Target, an anti-anti-sigma regulatory factor from Oceanospirillales: MTSGRVQVAFHQRMHIIRLLGDVRLNLCSTLERYLDDILARPDFDNVIVDLSAADGVDSTTLGQIAKISILCRDRFGIVPTISSPNPGITRILLSMGFDQVFHIVDEPFKDEASFQEWVADSLCEDEAREQVIAAHRVLMSLNEKNKNTFKELVDSLESDRSHS

Starting design, a 74-residue minibinder: MKKYDRVKERLNPEDDKAQILVLIKIDVEYIVEQEDDEELLEKLEEVLKKQFGKAYKLFRRLLEEVEAEEAAEQ

Computed backbone of the complex, before any changes:
Amino acid sequence: MTSGRVQVAFHQRMHIIRLLGDVRLNLCSTLERYLDDILARPDFDNVIVDLSAADGVDSTTLGQIAKISILCRDRFGIVPTISSPNPGITRILLSMGFDQVFHIVDEPFKDEASFQEWVADSLCEDEAREQVIAAHRVLMSLNEKNKNTFKELVDSLESDRSHS
Amino acid sequence: MKKYDRVKERLNPEDDKAQILVLIKIDVEYIVEQEDDEELLEKLEEVLKKQFGKAYKLFRRLLEEVEAEEAAEQ
């Protein structure tokens, strides 16, 4: 089992987040923290999501990654970049329309930046369900194909328990 | 978790529906394990079966094969 890890850097006016290993929903709170980090340091030129060390992703993490683009567009008017040299991961990104909201490149990030490891926190069960719902709503917002793919799942998760 | 990686390895990488289903199943299993909610699992499986059709049937067959192999490995 290769636990997912998050490393971050600010280098040459770029916010960089590196996702390593099996990148799963347990990293959602860490990715939310990253959105806050971008907002706290607004004097930058670009945001890079580096997936070159990722072995796999789940759909919830993809939704969280998409939030980075939405933030960049809405608050800064820019389109961030994903570095995705793994063709399997790139195919998943394309199938969910990520090329519409990111510049996707197949070259790994190679600059010498000082990365800091960010430790992932455990999710409680209520937080996990809400994170899954929220992330899939973001995926649904990207295009009609995604909306149709995830609508029934999201409706089922919402109607079942946590607010009743 | 390793079981879904093994299923993913057996899928056609160009079968987008099946690949997406595996990514969803990872998250569904995590929620069900955290909440220990068998009713939720049954509801979500019915939703996925309806939504993904043939991809769901393929996923289930491959998962059963992987689970049988892991049981034999102890």

The site was mostly helical. It combined nonpolar target residues (L25, I92, M96, V132, F150, L153, L157) with a polar D58–S59–T60 segment and the arginines R24, R91 and R129. Binder helix 2 ran across it, with helices 1 and 3 contributing at the sides. All structures and changes in binding described here were computed, and none was measured. Edits always refer to the binder, and each variant was compared with the baseline, the best design up to that round.

## Round 1

E35K reversed the charge of a helix 2 glutamate that lay against target E125 and formed a salt bridge with target R129. The variant was predicted to bind more weakly. K35 still met E125 but put a positive charge beside R129, so trading attraction for repulsion probably explained the loss. The bridge from binder D16 to target R91 also disappeared.

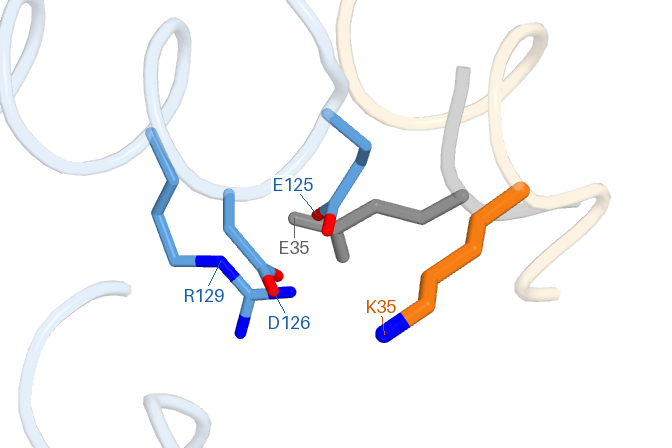
E35K near target E125, D126 and R129, with the old side chain in gray, the new one in orange and target residues in blue. The close-ups each come from a single predicted structure, whose polar contacts are dashed; some don't hold up in repeat predictions, and the text doesn't count them.

## Round 2

P13Q/I26D/Q34E altered a loop proline whose backbone hydrogen-bonded to target R91, and helix 2 residues resting on target R24 and E125, respectively. A large predicted loss followed. Q13 kept the backbone bond and D26 gained a salt bridge with R24, but E34 left E125, perhaps repelled by it. The new bridge was not enough to offset the combined changes.

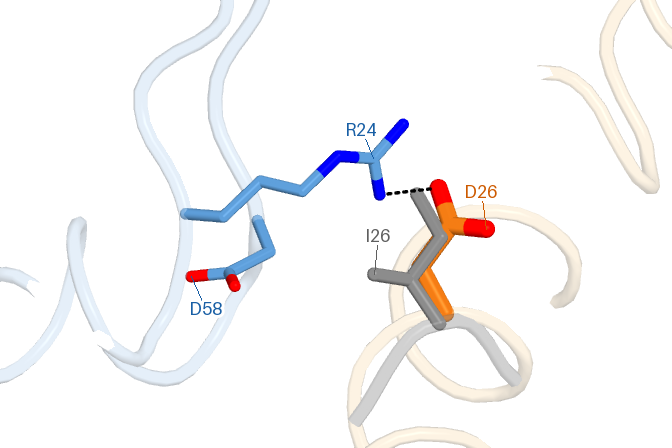
I26D with target R24 and D58.

## Round 3

In E14N/I26F/E45Q, the loop residue E14 had touched target R91 and bonded to it through the backbone, I26 had met target R24, and E45 in helix 3 had no lasting contact. The variant was inferior by the score. N14 and F26 kept the same partners and Q45 stayed clear of the target, so the contacts offered little explanation.

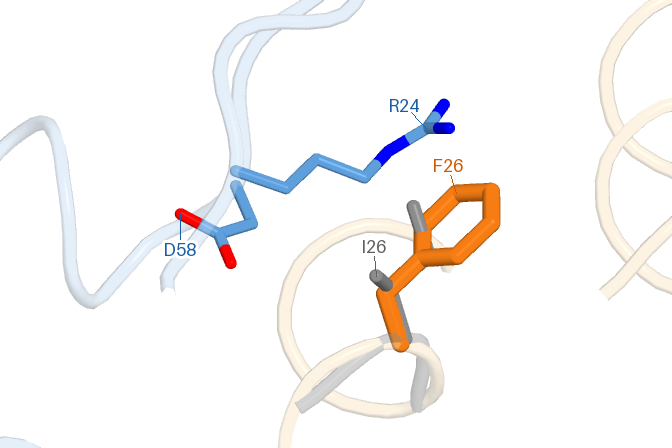
I26F with target R24 and D58.

## Round 4

M1S replaced the binder's first residue, which only grazed target R24. This design was predicted to bind more tightly and became the baseline. S1 also just brushed R24, and binder K2 lost its contact with the target's own M1. No new interaction accounted for the gain.

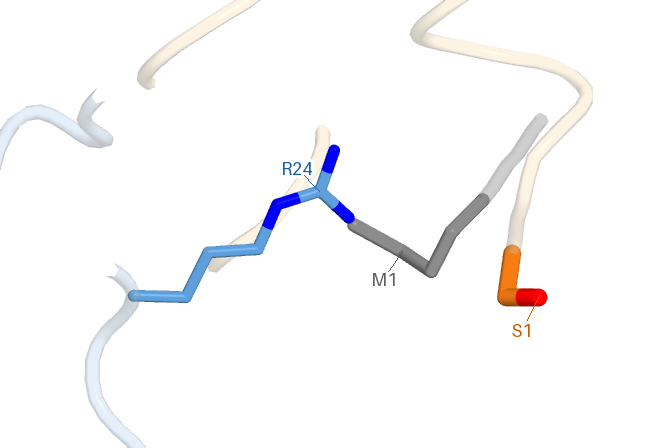
M1S beside target R24.

## Round 5

I20E/L40F/L44E changed I20 in helix 2, which lay against target M96 and F150, and L40 and L44 in helix 3, which met target D160 and L157, respectively. By the model, the variant was much less likely to bind. E20 reached target K145 for a salt bridge but lost F150. F40 moved onto L157, while E44 only skimmed target L153 and S156. Placing carboxylates against nonpolar surface, where shedding water is costly, was a likely cause.

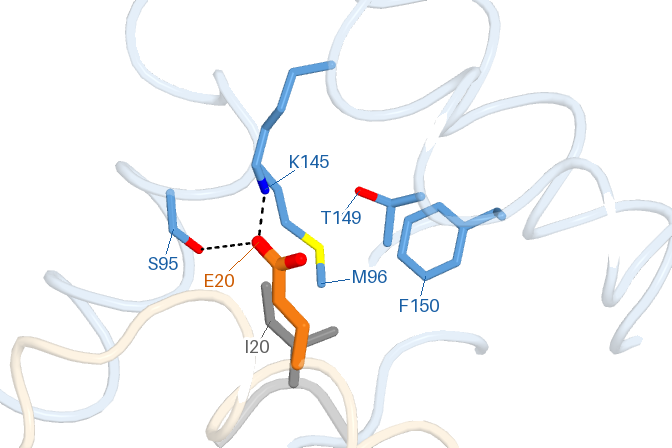
I20E among target S95, M96, K145, T149 and F150.

## Round 6

D5K/E14Q/K43N involved D5 of helix 1, bridged to target R24 and close to target D22; E14, resting on target R91; and K43 of helix 3, hydrogen-bonded to target S159 and the S156 backbone. The result was a predicted loss. Q14 stayed with R91, but K5 gave up the bridge and the shorter N43 hardly reached S156. Either lost polar link could have contributed.

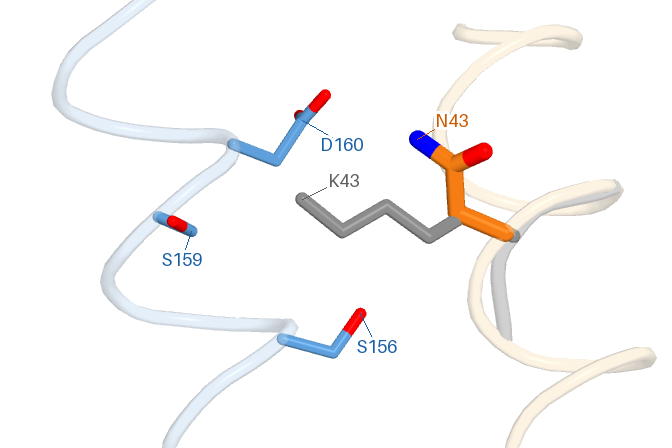
K43N near target S156, S159 and D160.

## Round 7

I26D/D27Q/L40R removed an isoleucine lying on target R24 and D58, an aspartate hydrogen-bonded to target S59 and T60, and a leucine against target D160. The variant was predicted to bind far worse. It could not be placed reliably on the target, leaving its contacts unknown. D27 had engaged both the side chain and backbone of T60, a fit the longer, neutral glutamine might not reproduce, although the other edits could also have been responsible.

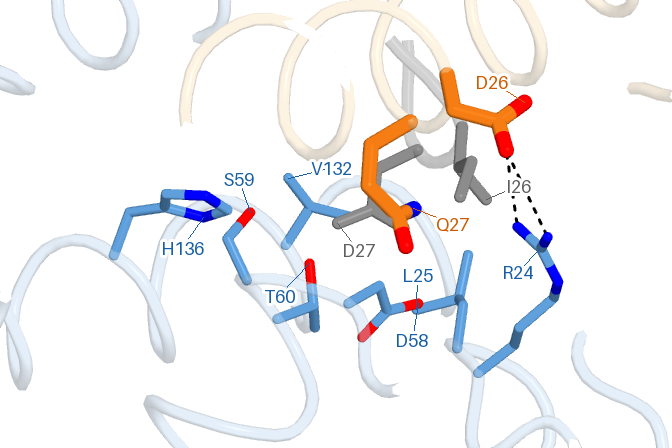
D27Q and I26D with target R24, L25, D58, S59, T60, V132 and H136.

## Round 8

I24V/I31L exchanged nonpolar residues in helix 2, where I24 had contacted target F150 and L153, and I31 target R129 and V132. The pair gave a predicted gain and was carried forward. The smaller V24 touched its partners only lightly, whereas L31 kept its own and added target A128 and L157. Leucine may have filled this patch better, and it generally suits helices, but neither edit was tested alone.

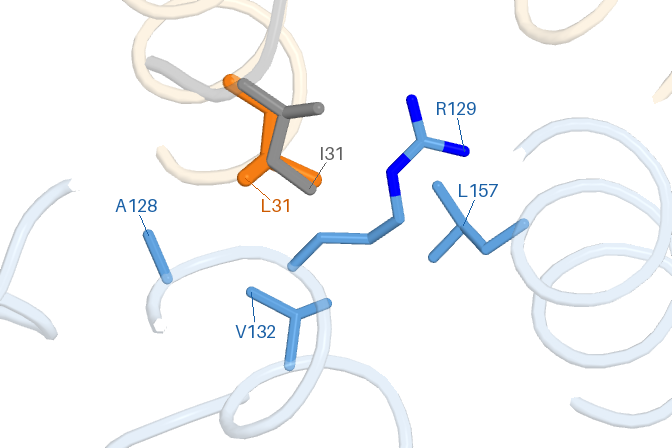
I31L among target A128, R129, V132 and L157.

## Round 9

Y30E/Q34N replaced a helix 2 tyrosine seated against target L25 and A128, and a glutamine in marginal contact with target E125. The variant was far inferior by the score. No dependable binding arrangement emerged. Since Q34 had offered little contact, exchanging the ring for a charge beside nonpolar residues was the more plausible cause.

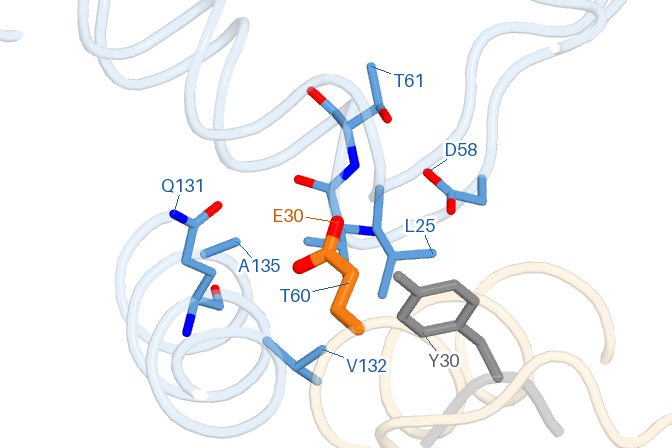
Y30E, with the variant superimposed on the baseline pose, near target L25, D58, T60, T61, Q131, V132 and A135.

## Round 10

I26Y/V47A/Q51T changed I26, against target R24 and D58, and the helix 3 residues V47 and Q51, both against target E152. Q51 also hydrogen-bonded to the backbone of target N148. This combination was predicted to bind better and became the baseline.

Y26 and A47 kept their partners, while T51 shifted to target T149. Binder L23 gained contact with target V57 and a backbone-to-backbone hydrogen bond with target S59, and binder V24 settled against target F150. Smaller side chains on helix 3 may have let helix 2 sit more snugly, though the credit could not be divided among the edits.

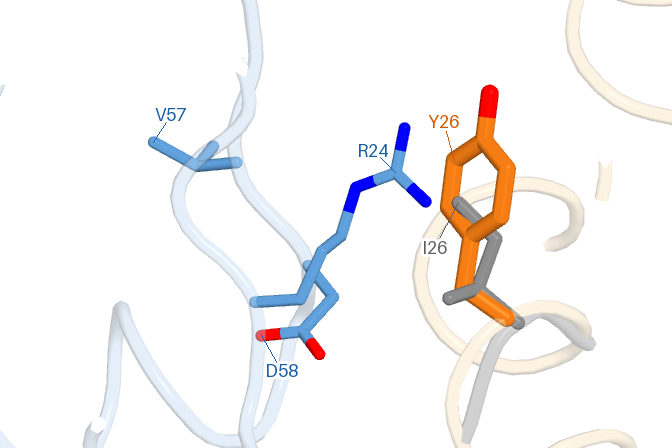
I26Y with target R24, V57 and D58.

## Round 11

Q19K placed a lysine at a helix 2 position that had no persistent target contact. Binding was predicted to weaken. K19 reached target I92 but also approached target R91, and repulsion between the positive charges probably outweighed the added packing.

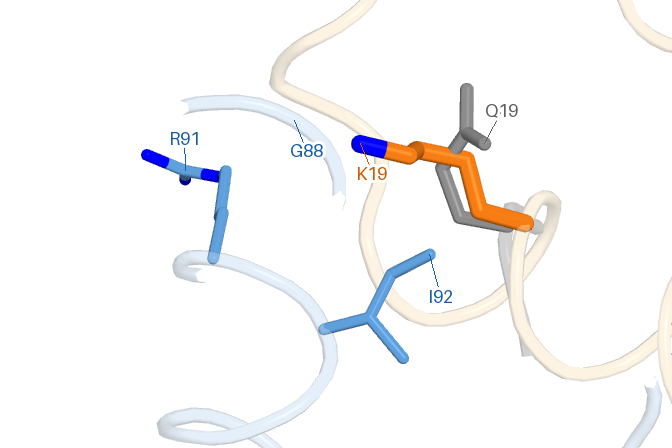
Q19K near target G88, R91 and I92.

## Round 12

K17R substituted another helix 2 residue without a stable target partner. Predicted binding was essentially unchanged, and the baseline was retained. R17 formed a hydrogen bond with target T149, which may have been worth little more than the bonds to water it replaced.

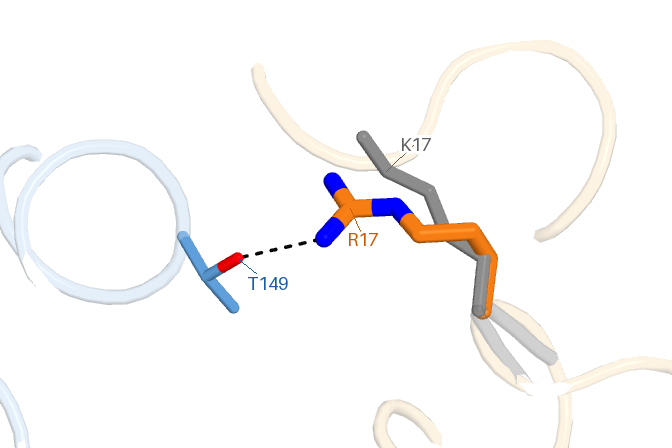
K17R beside target T149.

## Round 13

L23V/Y26F/Y30H altered the middle of helix 2. L23 had contacted target V57, D58, S59 and I92, Y26 target R24 and D58, and Y30 target L25. A large predicted loss resulted. V23 kept the backbone bond to S59 but no longer nestled against that residue, F26 lost D58, and H30 had no steady partner. Binder E14 also left target R91. Together, the smaller side chains probably loosened the central fit.

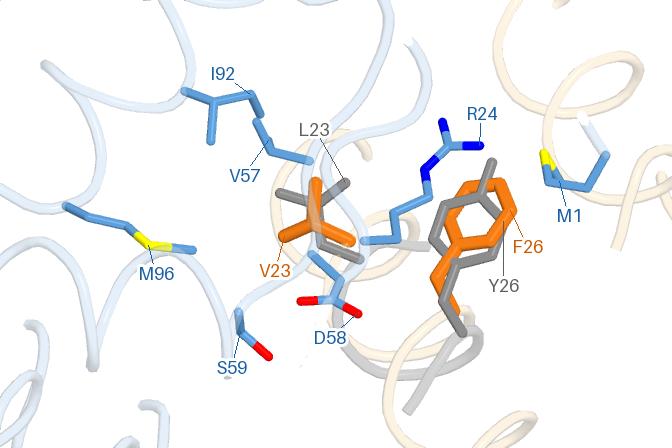
L23V and Y26F with target M1, R24, V57, D58, S59, I92 and M96.

## Round 14

E14D/I20G shortened the loop residue beside target R91 and removed the side chain lying on target M96 and F150. The variant was predicted to bind much more weakly. D14 formed a salt bridge with R91, while binder D16 switched from R91 to target K145. G20 scarcely touched M96, and binder L23 lost its backbone bond to target S59. As in round 5, lost nonpolar packing at position 20 was a likely factor, and glycine may also have destabilized the helix.

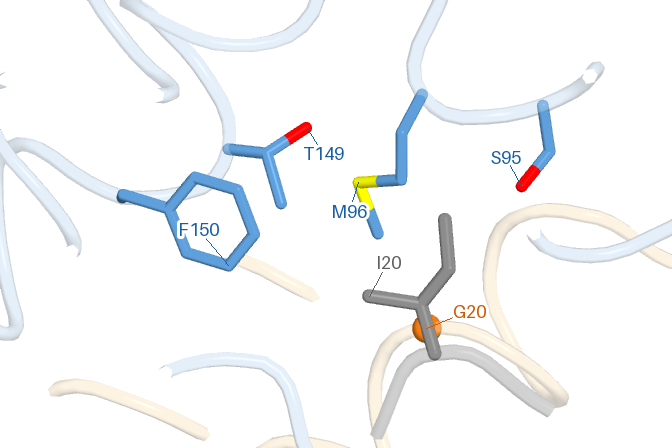
I20G near target S95, M96, T149 and F150.

## Round 15

Y30Q/L31F/E35A changed the residues that met target L25, the target A128/R129/V132 patch and the charge of target R129, respectively. The model rated this variant far less likely to bind. Q30 still touched L25, F31 exchanged V132 for target L157, and A35 could not form the salt bridge. The bridge from binder D5 to target R24 and the backbone bond from binder L23 to target S59 also vanished, suggesting a disturbance beyond the edited positions.

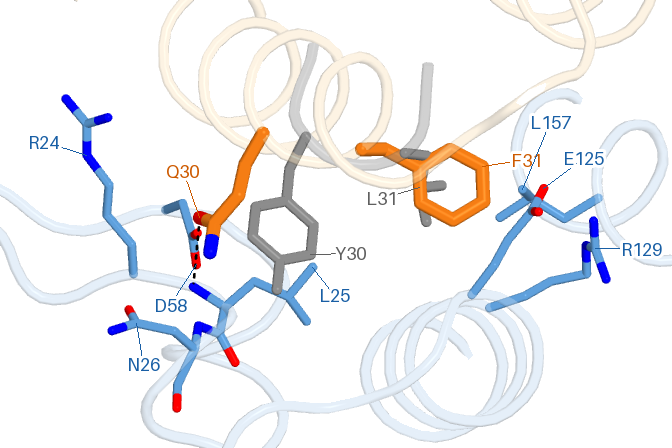
L31F and Y30Q with target R24, L25, N26, D58, E125, R129 and L157.

## Round 16

E14K/E65Q reversed the charge next to target R91 and neutralized a helix 4 residue with no regular target contact. The variant was about level with the baseline by the score and was not adopted. K14 preserved both the contact and the backbone bond with R91, and Q65 remained off the interface. A bond made by the backbone would be expected to tolerate such a change.

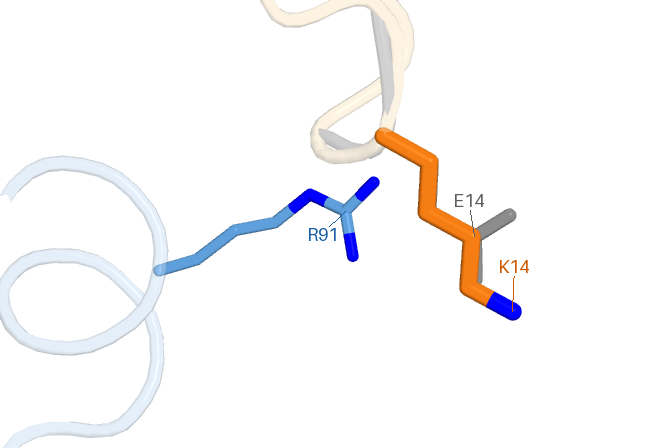
E14K beside target R91.

## Round 17

E14M/L40F/A47I replaced residues touching target R91, D160 and E152, respectively. The design was predicted to bind worse. All kept those partners, and F40 added target L157. However, binder V24 lost target F150 and L153, and binder K43 lost its hydrogen bond to target S159. The extra bulk on helix 3 may have propped the binder away from the surface.

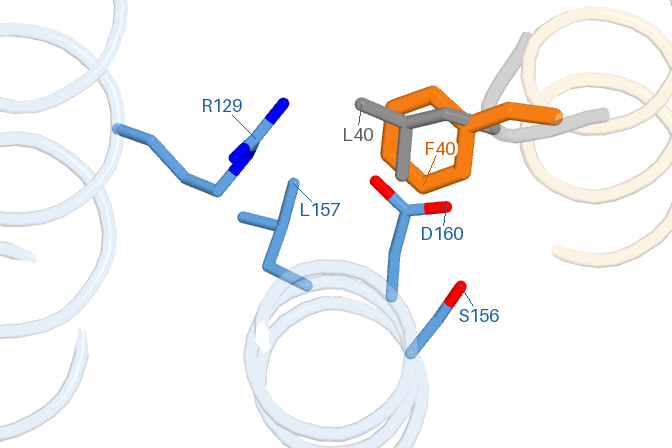
L40F among target R129, S156, L157 and D160.

## Round 18

E14K/E38Q paired the charge reversal beside target R91 with an edit to a helix 3 glutamate that had no consistent target partner. There was no clear predicted gain or loss, and the baseline stood. K14 again held R91, and Q38 found no partner, so the interface had little reason to change.

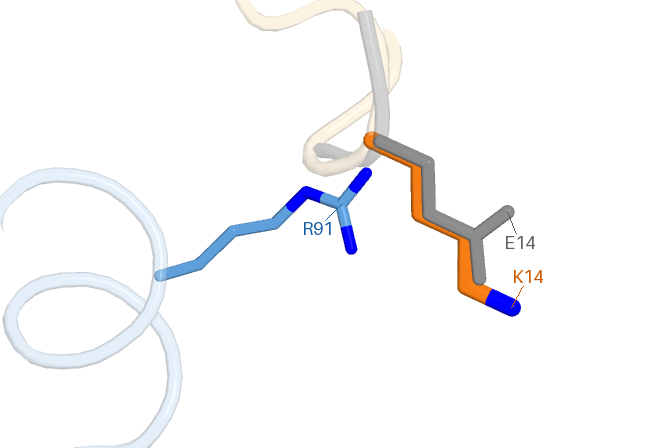
E14K next to target R91.

## Round 19

E14K was applied alone, at the loop position that lay against target R91 and bonded to it through the backbone. The variant was predicted to bind about as well as the baseline and was not kept. Both interactions persisted, supporting the inference that side-chain charge mattered little here.

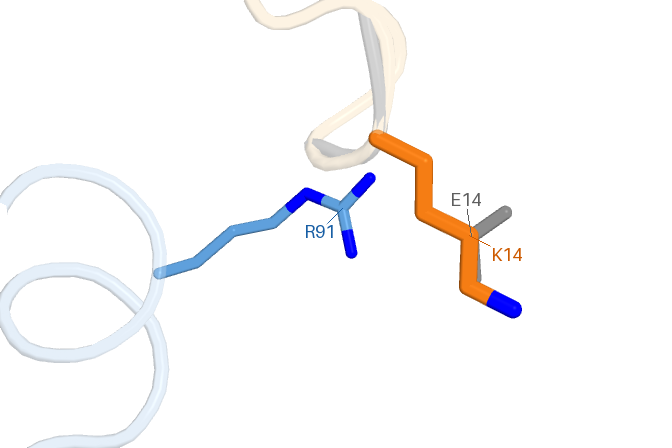
E14K with target R91.

## Final design

The best design came from round 10 and carried M1S/I24V/I26Y/I31L/V47A/Q51T. It was predicted to bind far more tightly than the starting design, and its interface was modelled with confidence.

Final sequence: SKKYDRVKERLNPEDDKAQILVLVKYDVEYLVEQEDDEELLEKLEEALKKTFGKAYKLFRRLLEEVEAEEAAEQ

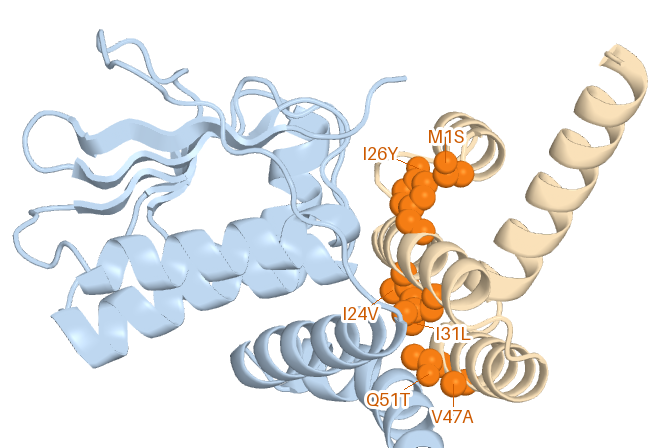
The final complex, with the target in pale blue, the binder in pale orange and side chains that differ from the start as orange spheres.

The predictions favored an interface carried by binder helix 2. Its nonpolar core placed I20 on target M96 and F150, L23 on target V57 and I92, V24 on target F150 and L153, and L31 on target A128 and V132. Binder D27 supplied hydrogen bonds to target S59 and T60, flanked by Y26 against target R24 and D58 and Y30 against target L25. Medium-sized aliphatic residues, a short hydrogen-bond acceptor and tyrosines were the favored choices at these positions, although the evidence came from combined edits.

Around this core, the favored design set acidic residues against the target's arginines: D5 with R24, D16 with R91 and, with the most direct support, E35 with R129. On binder helix 3, it kept L44 against target L157 and K43 within reach of target S159, with small residues at 47 and 51. Binder position 14 accepted either glutamate or lysine.

The predictions argued against lysine at binder positions 19 and 35, where it approached target arginines. Less directly, they disfavored acidic residues at 20, 26, 30 and 44, glycine at 20, and added bulk at 40 and 47. A new salt bridge or hydrogen bond did not in itself secure a predicted gain, and the favored designs kept the central packing in place.